Q: What surface of the target does this binder cover?

A: The target is PCC1, a subunit of the EKC/KEOPS complex from Ogataea. A 63-residue minibinder pairs its strand with an exposed strand of PCC1 and lays its third helix across the neighbouring strand and helix surface. Structures and binding effects alike are predictions, not measurements, and may be mistaken.

Q: The target sequence is: MVFSHRLSYRIPFCSAKQARIAQGSLQPDPTLKPSELQAVYTVDDNVLTITFDGVSERVIRVAANNTIENLKTVIECLEEFEIKSC

The starting binder, our first running best, is: MSERFLRIMARVLRERVKSPERRARILRRVAEAGEIEFEGFSEAEIEEMVEDYMDLMIKLEEQ

Structure prediction before any mutation:
Amino acid sequence: MVFSHRLSYRIPFCSAKQARIAQGSLQPDPTLKPSELQAVYTVDDNVLTITFDGVSERVIRVAANNTIENLKTVIECLEEFEIKSC
Amino acid sequence: MSERFLRIMARVLRERVKSPERRARILRRVAEAGEIEFEGFSEAEIEEMVEDYMDLMIKLEEQ
């Protein structure tokens, strides 16, 4: 199966712990089929890498937007429960 | 890091972040994490995706 579009975000959290918390909070979009979109979430040190492969820009855009909104929520929670300084 | 990515980042930071020191910190952080990857997208689509990414990076630095 060959996807025509790829998007990869790299998000440098303040710590490896924060990156792992963010990784654990992400969920696959249950409305999308694996034949249309695949998402991979990996952590290396403090960097969360999110890679989308998809059949179109639209499919990736929807998944990316949802993921970014989820990450904004995670960042707000991290602030509330952890003192961070970068 | 590609010149297109840097150009869009600089524009968004100038618009959204007034402090030169904060802009420099965000740029360093993005550079250390590595460039985002996009394949198969138009120029306009890339611009929108980079804008969304930078909005997240600004929020991350604020928090």
């Amino acid at each position: 199966m060959v996807f025509s579009h790829r998007l990869s975000y790299r998000i440098p959290f303040c710590s490896a712990k924060q990156a792992r918390i963010a990784q654990g909070s992400l969920q696959p979009d249950p409305t999308l089929k694996p034949s249309e979109l695949q998402a991979v979430y990996t952590v290396d040190d403090n960097v969360l890498t999110i890679t989308f492969d998809g059949v179109s820009e639209r499919v990736i855009r929807v998944a990316a937007n949802n993921t970014i909104e989820n990450l904004k929520t995670v960042i707000e929670c991290l602030e509330e429960f952890e003192i961070k300084s970068c | 890091m590609s010149e297109r990515f840097l150009r869009i980042m600089a524009r968004v930071l100038r618009e959204r972040v007034k402090s030169p020191e904060r802009r420099a910190r965000i740029l360093r952080r993005v550079a250390e994490a590595g460039e985002i990857e996009f394949e198969g997208f138009s120029e306009a689509e890339i611009e929108e995706m980079v804008e969304d990414y930078m909005d997240l990076m600004i929020k991350l630095e604020e928090q």

Each trial alters the running best and is compared with it. What does E61D do in trial 1?

A: It is predicted to be harmless. Neither acid makes lasting contact with the target from this spot on the binder's third helix. Only improvements are carried forward, so E61 stays.

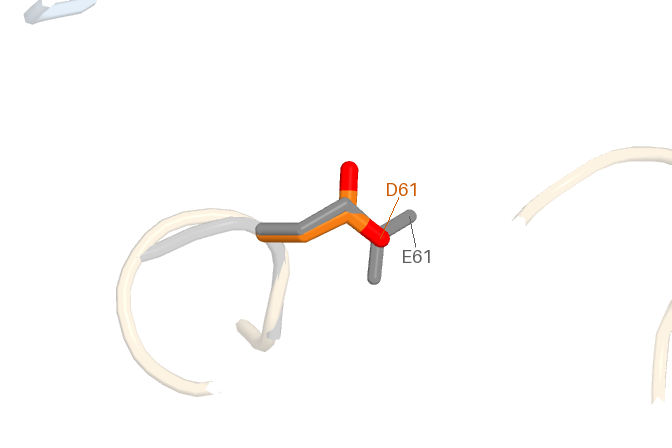
E61D, with the old side chain gray and the new one orange; target residues, blue in close-ups, are too distant to appear here. Each close-up shows one of several predicted models, with close polar atoms joined by dashes; the text follows the consensus of the predictions, so the two can differ.

Q: And A33L in trial 2?

A: Predicted affinity decreases. The binder's loop alanine rests against target P12 and V47. Leucine keeps both and adds packing and a backbone hydrogen bond with target R10, so lost contacts are no explanation. Its bulk may fit poorly.

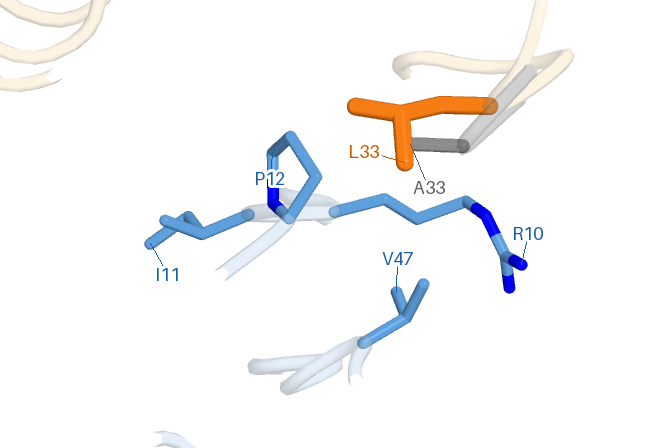
A33L beside target R10, I11, P12 and V47.

Q: Trial 3 combines L27R and I36V. What happens?

A: The pair is predicted to bind better and becomes the running best. Binder position 27 has no lasting target contact either way, and valine in the strand meets target Y9 as isoleucine does. The contacts leave the gain unexplained.

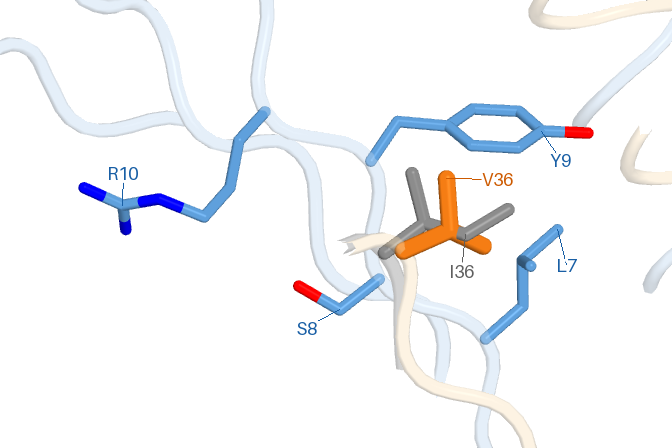
I36V beside target L7, S8, Y9 and R10.

Q: What about E37G in trial 4?

A: Predicted binding is essentially unchanged. Glycine gives up the glutamate's packing against target S8 but keeps the backbone pairing with it, which needs no side chain.

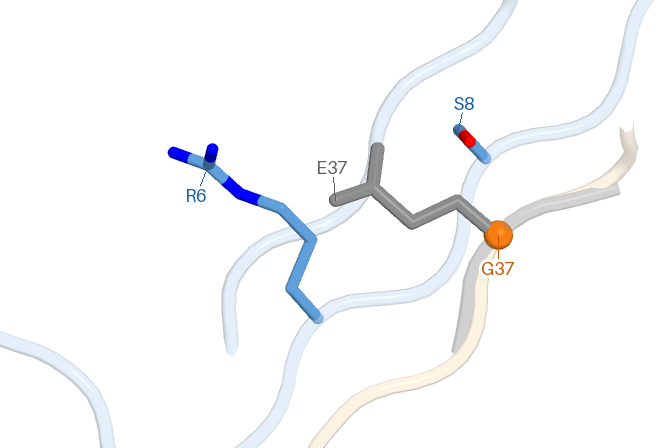
E37G with target R6 and S8.

Q: How do V36I and A44E fare in trial 5?

A: They score level with the running best. The restored isoleucine still meets target Y9, position 44 stays off the interface, and binder L60 gains contact with target P12. Either branched residue seems acceptable at 36.

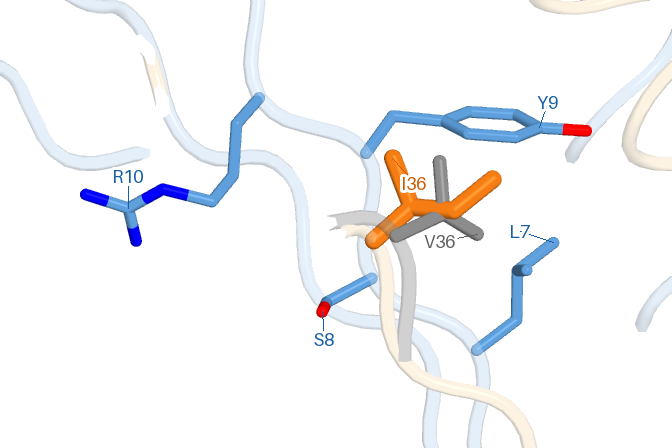
V36I near target L7, S8, Y9 and R10.

Q: Trial 6 brings M49Q and Y53R. What follows?

A: Predicted affinity decreases sharply. Glutamine still touches target L7 but lacks the methionine's backbone hydrogen bond to target Y9. Arginine keeps a hydrogen bond to the backbone of target R10, yet loses the tyrosine's packing against target Y9 and R10. Binder A33 and E37 also lose contacts. More polar side chains probably suit this patch poorly, though neither change can be blamed alone.

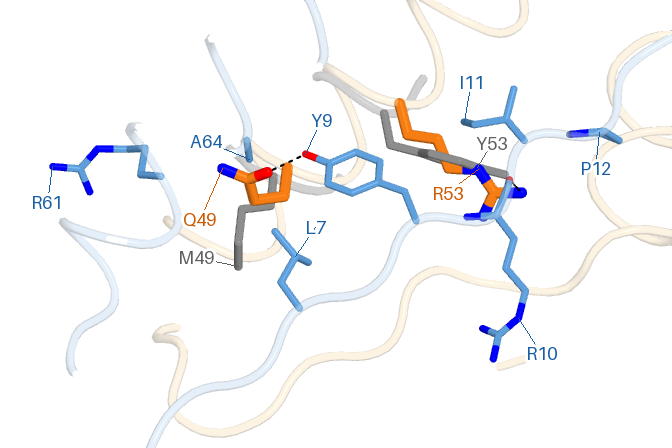
M49Q and Y53R among target L7, Y9, R10, I11 and R61.

Q: And E35P with E48A in trial 7?

A: Together they are predicted to be harmless. Binder position 35 only grazes target S8 and R10 either way. Alanine at 48 removes a salt bridge to target R61, but also a like charge near target E57, while binder D55 gains a salt bridge to target K72. These effects may cancel.

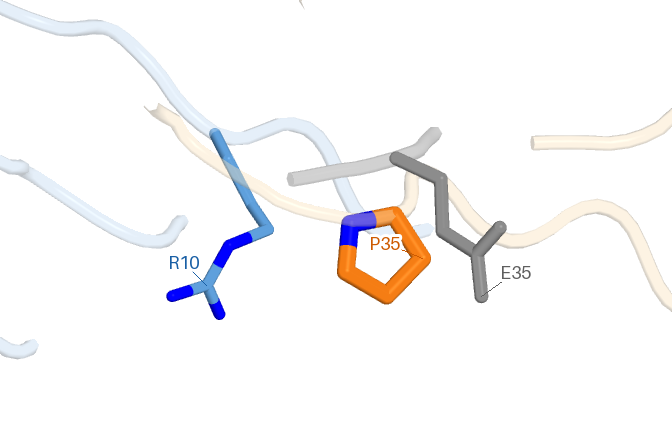
E35P next to target R10.

Q: What do V36I and F41L do in trial 8?

A: Predicted binding stays about the same. Position 36 still meets target Y9. The binder's loop phenylalanine touches target H5, R6, L7, E57 and I60, of which leucine keeps only H5 and E57. New hydrogen bonding from binder S42 to target E57 and a salt bridge from binder E45 to target R61 may compensate.

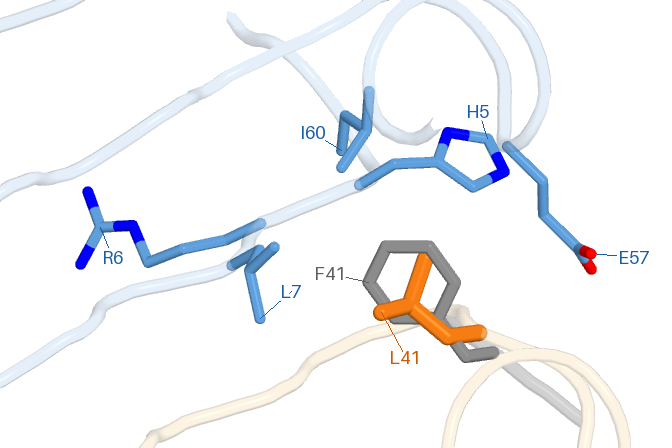
F41L with target H5, R6, L7, E57 and I60.

Q: Trial 9 pairs F41Y with E62R. How does it compare?

A: It scores far below the running best. Tyrosine forms a hydrogen bond to the backbone of target R6 but loses target L7 and I60, while the arginine, replacing a glutamate off the interface, merely brushes target K84. The hydroxyl may draw the ring away from its nonpolar neighbours, but its effect is not isolated.

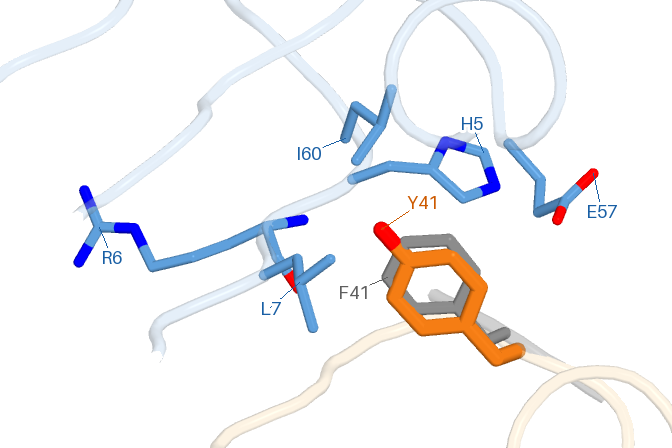
F41Y with target H5, R6, L7, E57 and I60.

Q: What about E43P in trial 10?

A: It is predicted to be helpful and joins the running best. Neither residue holds a target contact, but binder F38 now meets target L7 and Y9, and binder E39 meets target R6. Proline often suits the start of a helix, and here it may steady the junction between the binder's strand and third helix.

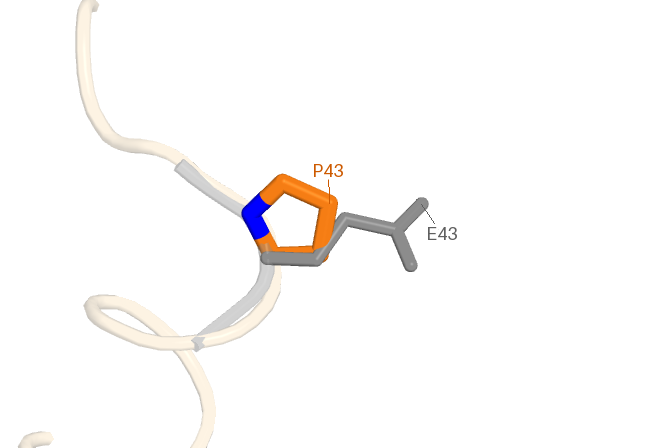
E43P, with no target residue near enough to show.

Q: And G40Y in trial 11?

A: Predicted binding is reduced. Tyrosine keeps the glycine's backbone hydrogen bond to target H5 and adds packing there. However, binder F38 loses target Y9, binder L60 loses target P12, and binder D55 loses its salt bridge to target K72. Despite other gains, the ring may shift the binder unfavorably.

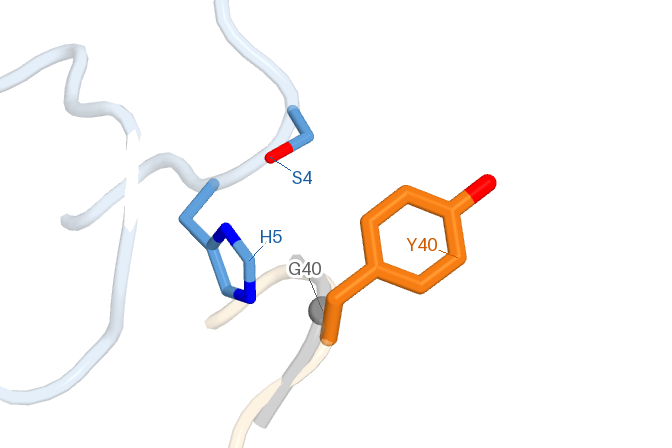
G40Y beside target S4 and H5.

Q: Trial 12 has E37R and D55W. What is the result?

A: This variant is predicted to bind worse. Arginine preserves backbone pairing with target S8 but drops the packing against target R6 and S8. Tryptophan trades the aspartate's salt bridge to target K72 for a glancing touch. Either loss could matter.

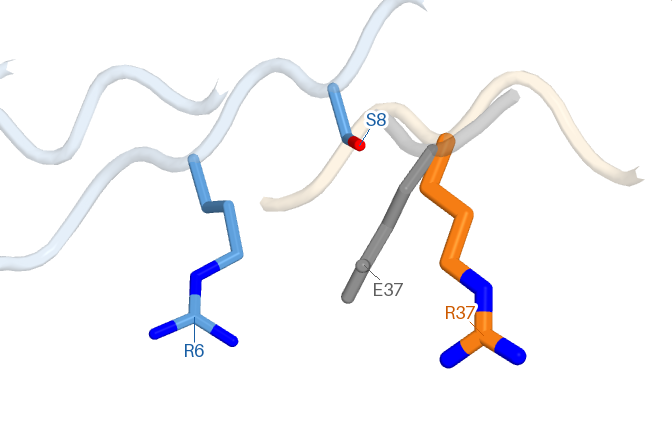
E37R with target R6 and S8.

Q: How does F41I do in trial 13?

A: Predicted affinity holds roughly steady. Of the phenylalanine's partners, isoleucine retains only target E57. As with leucine, binder S42 bonds to target E57 and binder E45 pairs with target R61, which may offset the missing ring.

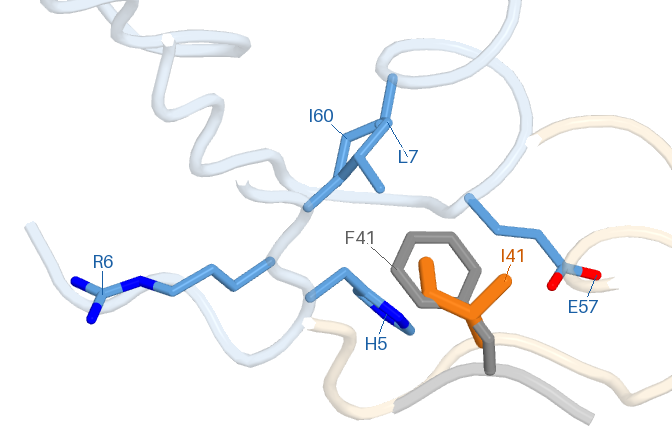
F41I among target H5, R6, L7, E57 and I60.

Q: What comes of F41L with L56I in trial 14?

A: Predicted affinity increases, and both enter the running best. Isoleucine at 56 keeps target I11, L71 and K72 and also reaches target I68 and I75. Leucine at 41 again holds just target H5 and E57, and binder E35 gains backbone pairing with target R10. A closer fit to the largely nonpolar helix face is a plausible cause, although L56I is never tried alone.

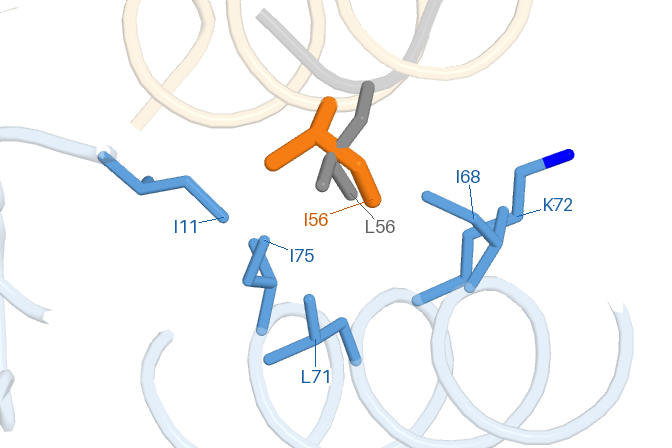
L56I against target I11, I68, L71, K72 and I75.

Q: And G40H in trial 15?

A: It is predicted to be harmless. Glycine now only skims the target, whereas histidine lies against target H5 and forms a hydrogen bond to the backbone of target S4. The extra contacts bring no clear benefit.

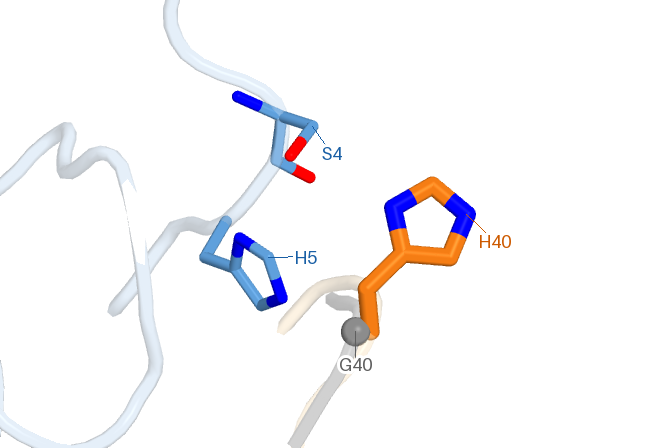
G40H beside target S4 and H5.

Q: What does E39M do in trial 16?

A: Predicted binding is about unchanged. Backbone pairing with target R6 persists, and methionine adds packing against target S4, H5 and R6. Meanwhile, binder Q63 loses its hold on target S85.

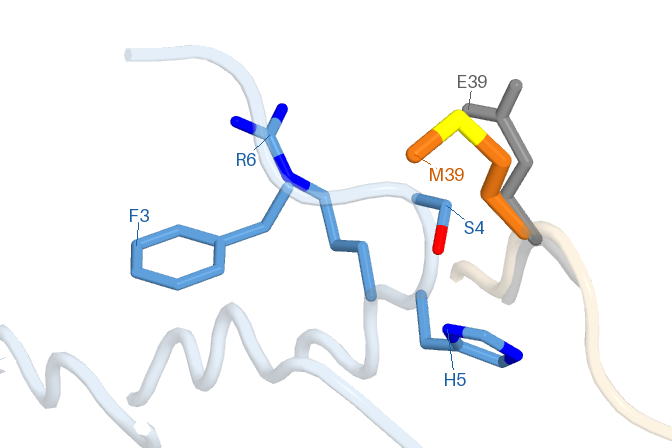
E39M near target F3, S4, H5 and R6.

Q: Trial 17 combines A33I and Q63L. What happens?

A: The pair is predicted to be very harmful. Isoleucine keeps the alanine's contacts and adds target V47. Leucine at the binder's end touches target L78 and E79 but loses the glutamine's packing and hydrogen bonds with target I75 and S85. Crowding at 33, the lost bonds, or both may be responsible.

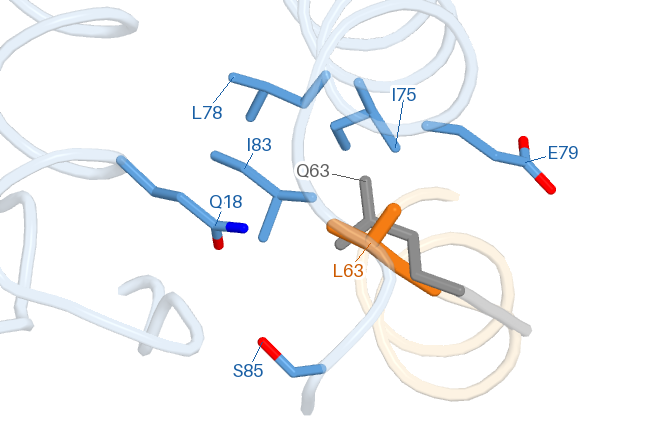
Q63L near target I75, L78, E79 and S85.

Q: What about A33F and G34F in trial 18?

A: They score far below the running best. The small original residues lie by target R10 and P12, but the variant cannot be placed reliably, so its contacts are unknown. The rings may overfill this loop, or the turn may need glycine's flexibility.

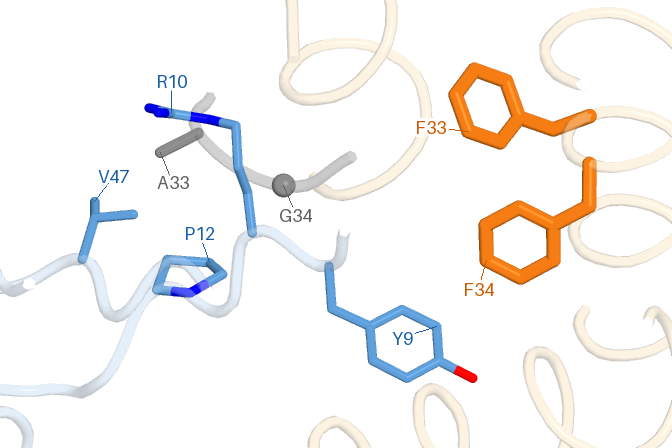
A33F and G34F laid onto the earlier design's pose, beside target Y9, R10, P12 and V47.

Q: How do V36L and E45W fare in trial 19?

A: Predicted binding is reduced. Leucine still meets target Y9. Tryptophan spreads over target L7, E57, I60, R61 and A64 but forfeits the glutamate's salt bridge to R61. Hydrogen bonds from binder E35 to target R10 and from binder M49 to target Y9 also vanish. The wider packing apparently does not repay these losses.

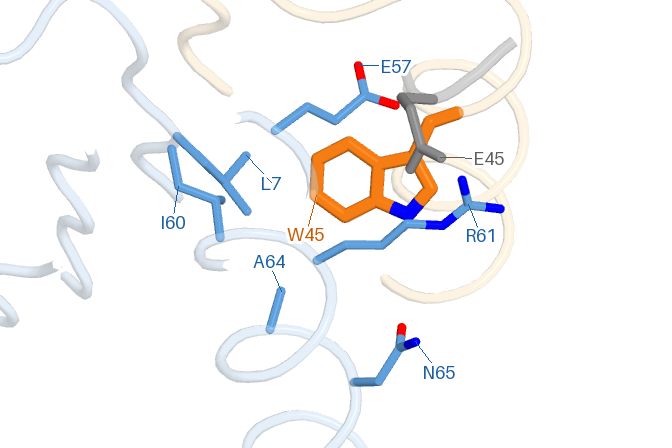
E45W among target L7, E57, I60, R61 and A64.

Q: Which design is best overall?

A: The one from trial 14, carrying L27R, I36V, F41L, E43P and L56I. It is predicted to bind far better than the start, and its interface is modelled with confidence.

Its sequence is: MSERFLRIMARVLRERVKSPERRARIRRRVAEAGEVEFEGLSPAEIEEMVEDYMDIMIKLEEQ

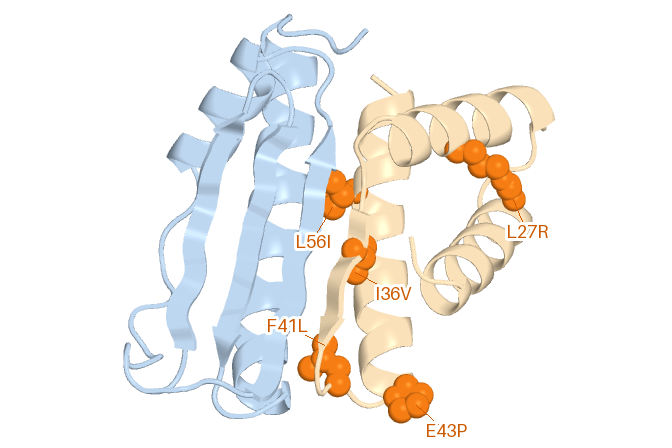
The final complex, with the target pale blue, the binder pale orange and side chains that differ from the start as orange spheres.

Q: So what does this target want from a binder?

A: The predictions favor a strand whose backbone, at binder positions 35, 37 and 39, pairs with target R10, S8 and R6, with valine or isoleucine at 36 against target Y9. Along the third helix, they favor nonpolar and aromatic side chains: binder M49 and Y53 over the target's strand, I56 among target I11, I68, L71 and I75, and binder L60 by target F13.

Around that core, the favored design has acids at binder 45 and 55 facing target R61 and K72, a hydrogen-bonding glutamine at 63, and proline at 43. Binder position 41 accepts phenylalanine, leucine or isoleucine.

The predictions disfavor enlarging binder A33 or putting tyrosine at 40. From paired changes only, they also caution against tyrosine at 41, more polar residues at 49 and 53, and tryptophan in place of the acids at 45 and 55. Added contacts alone are a poor guide to predicted affinity.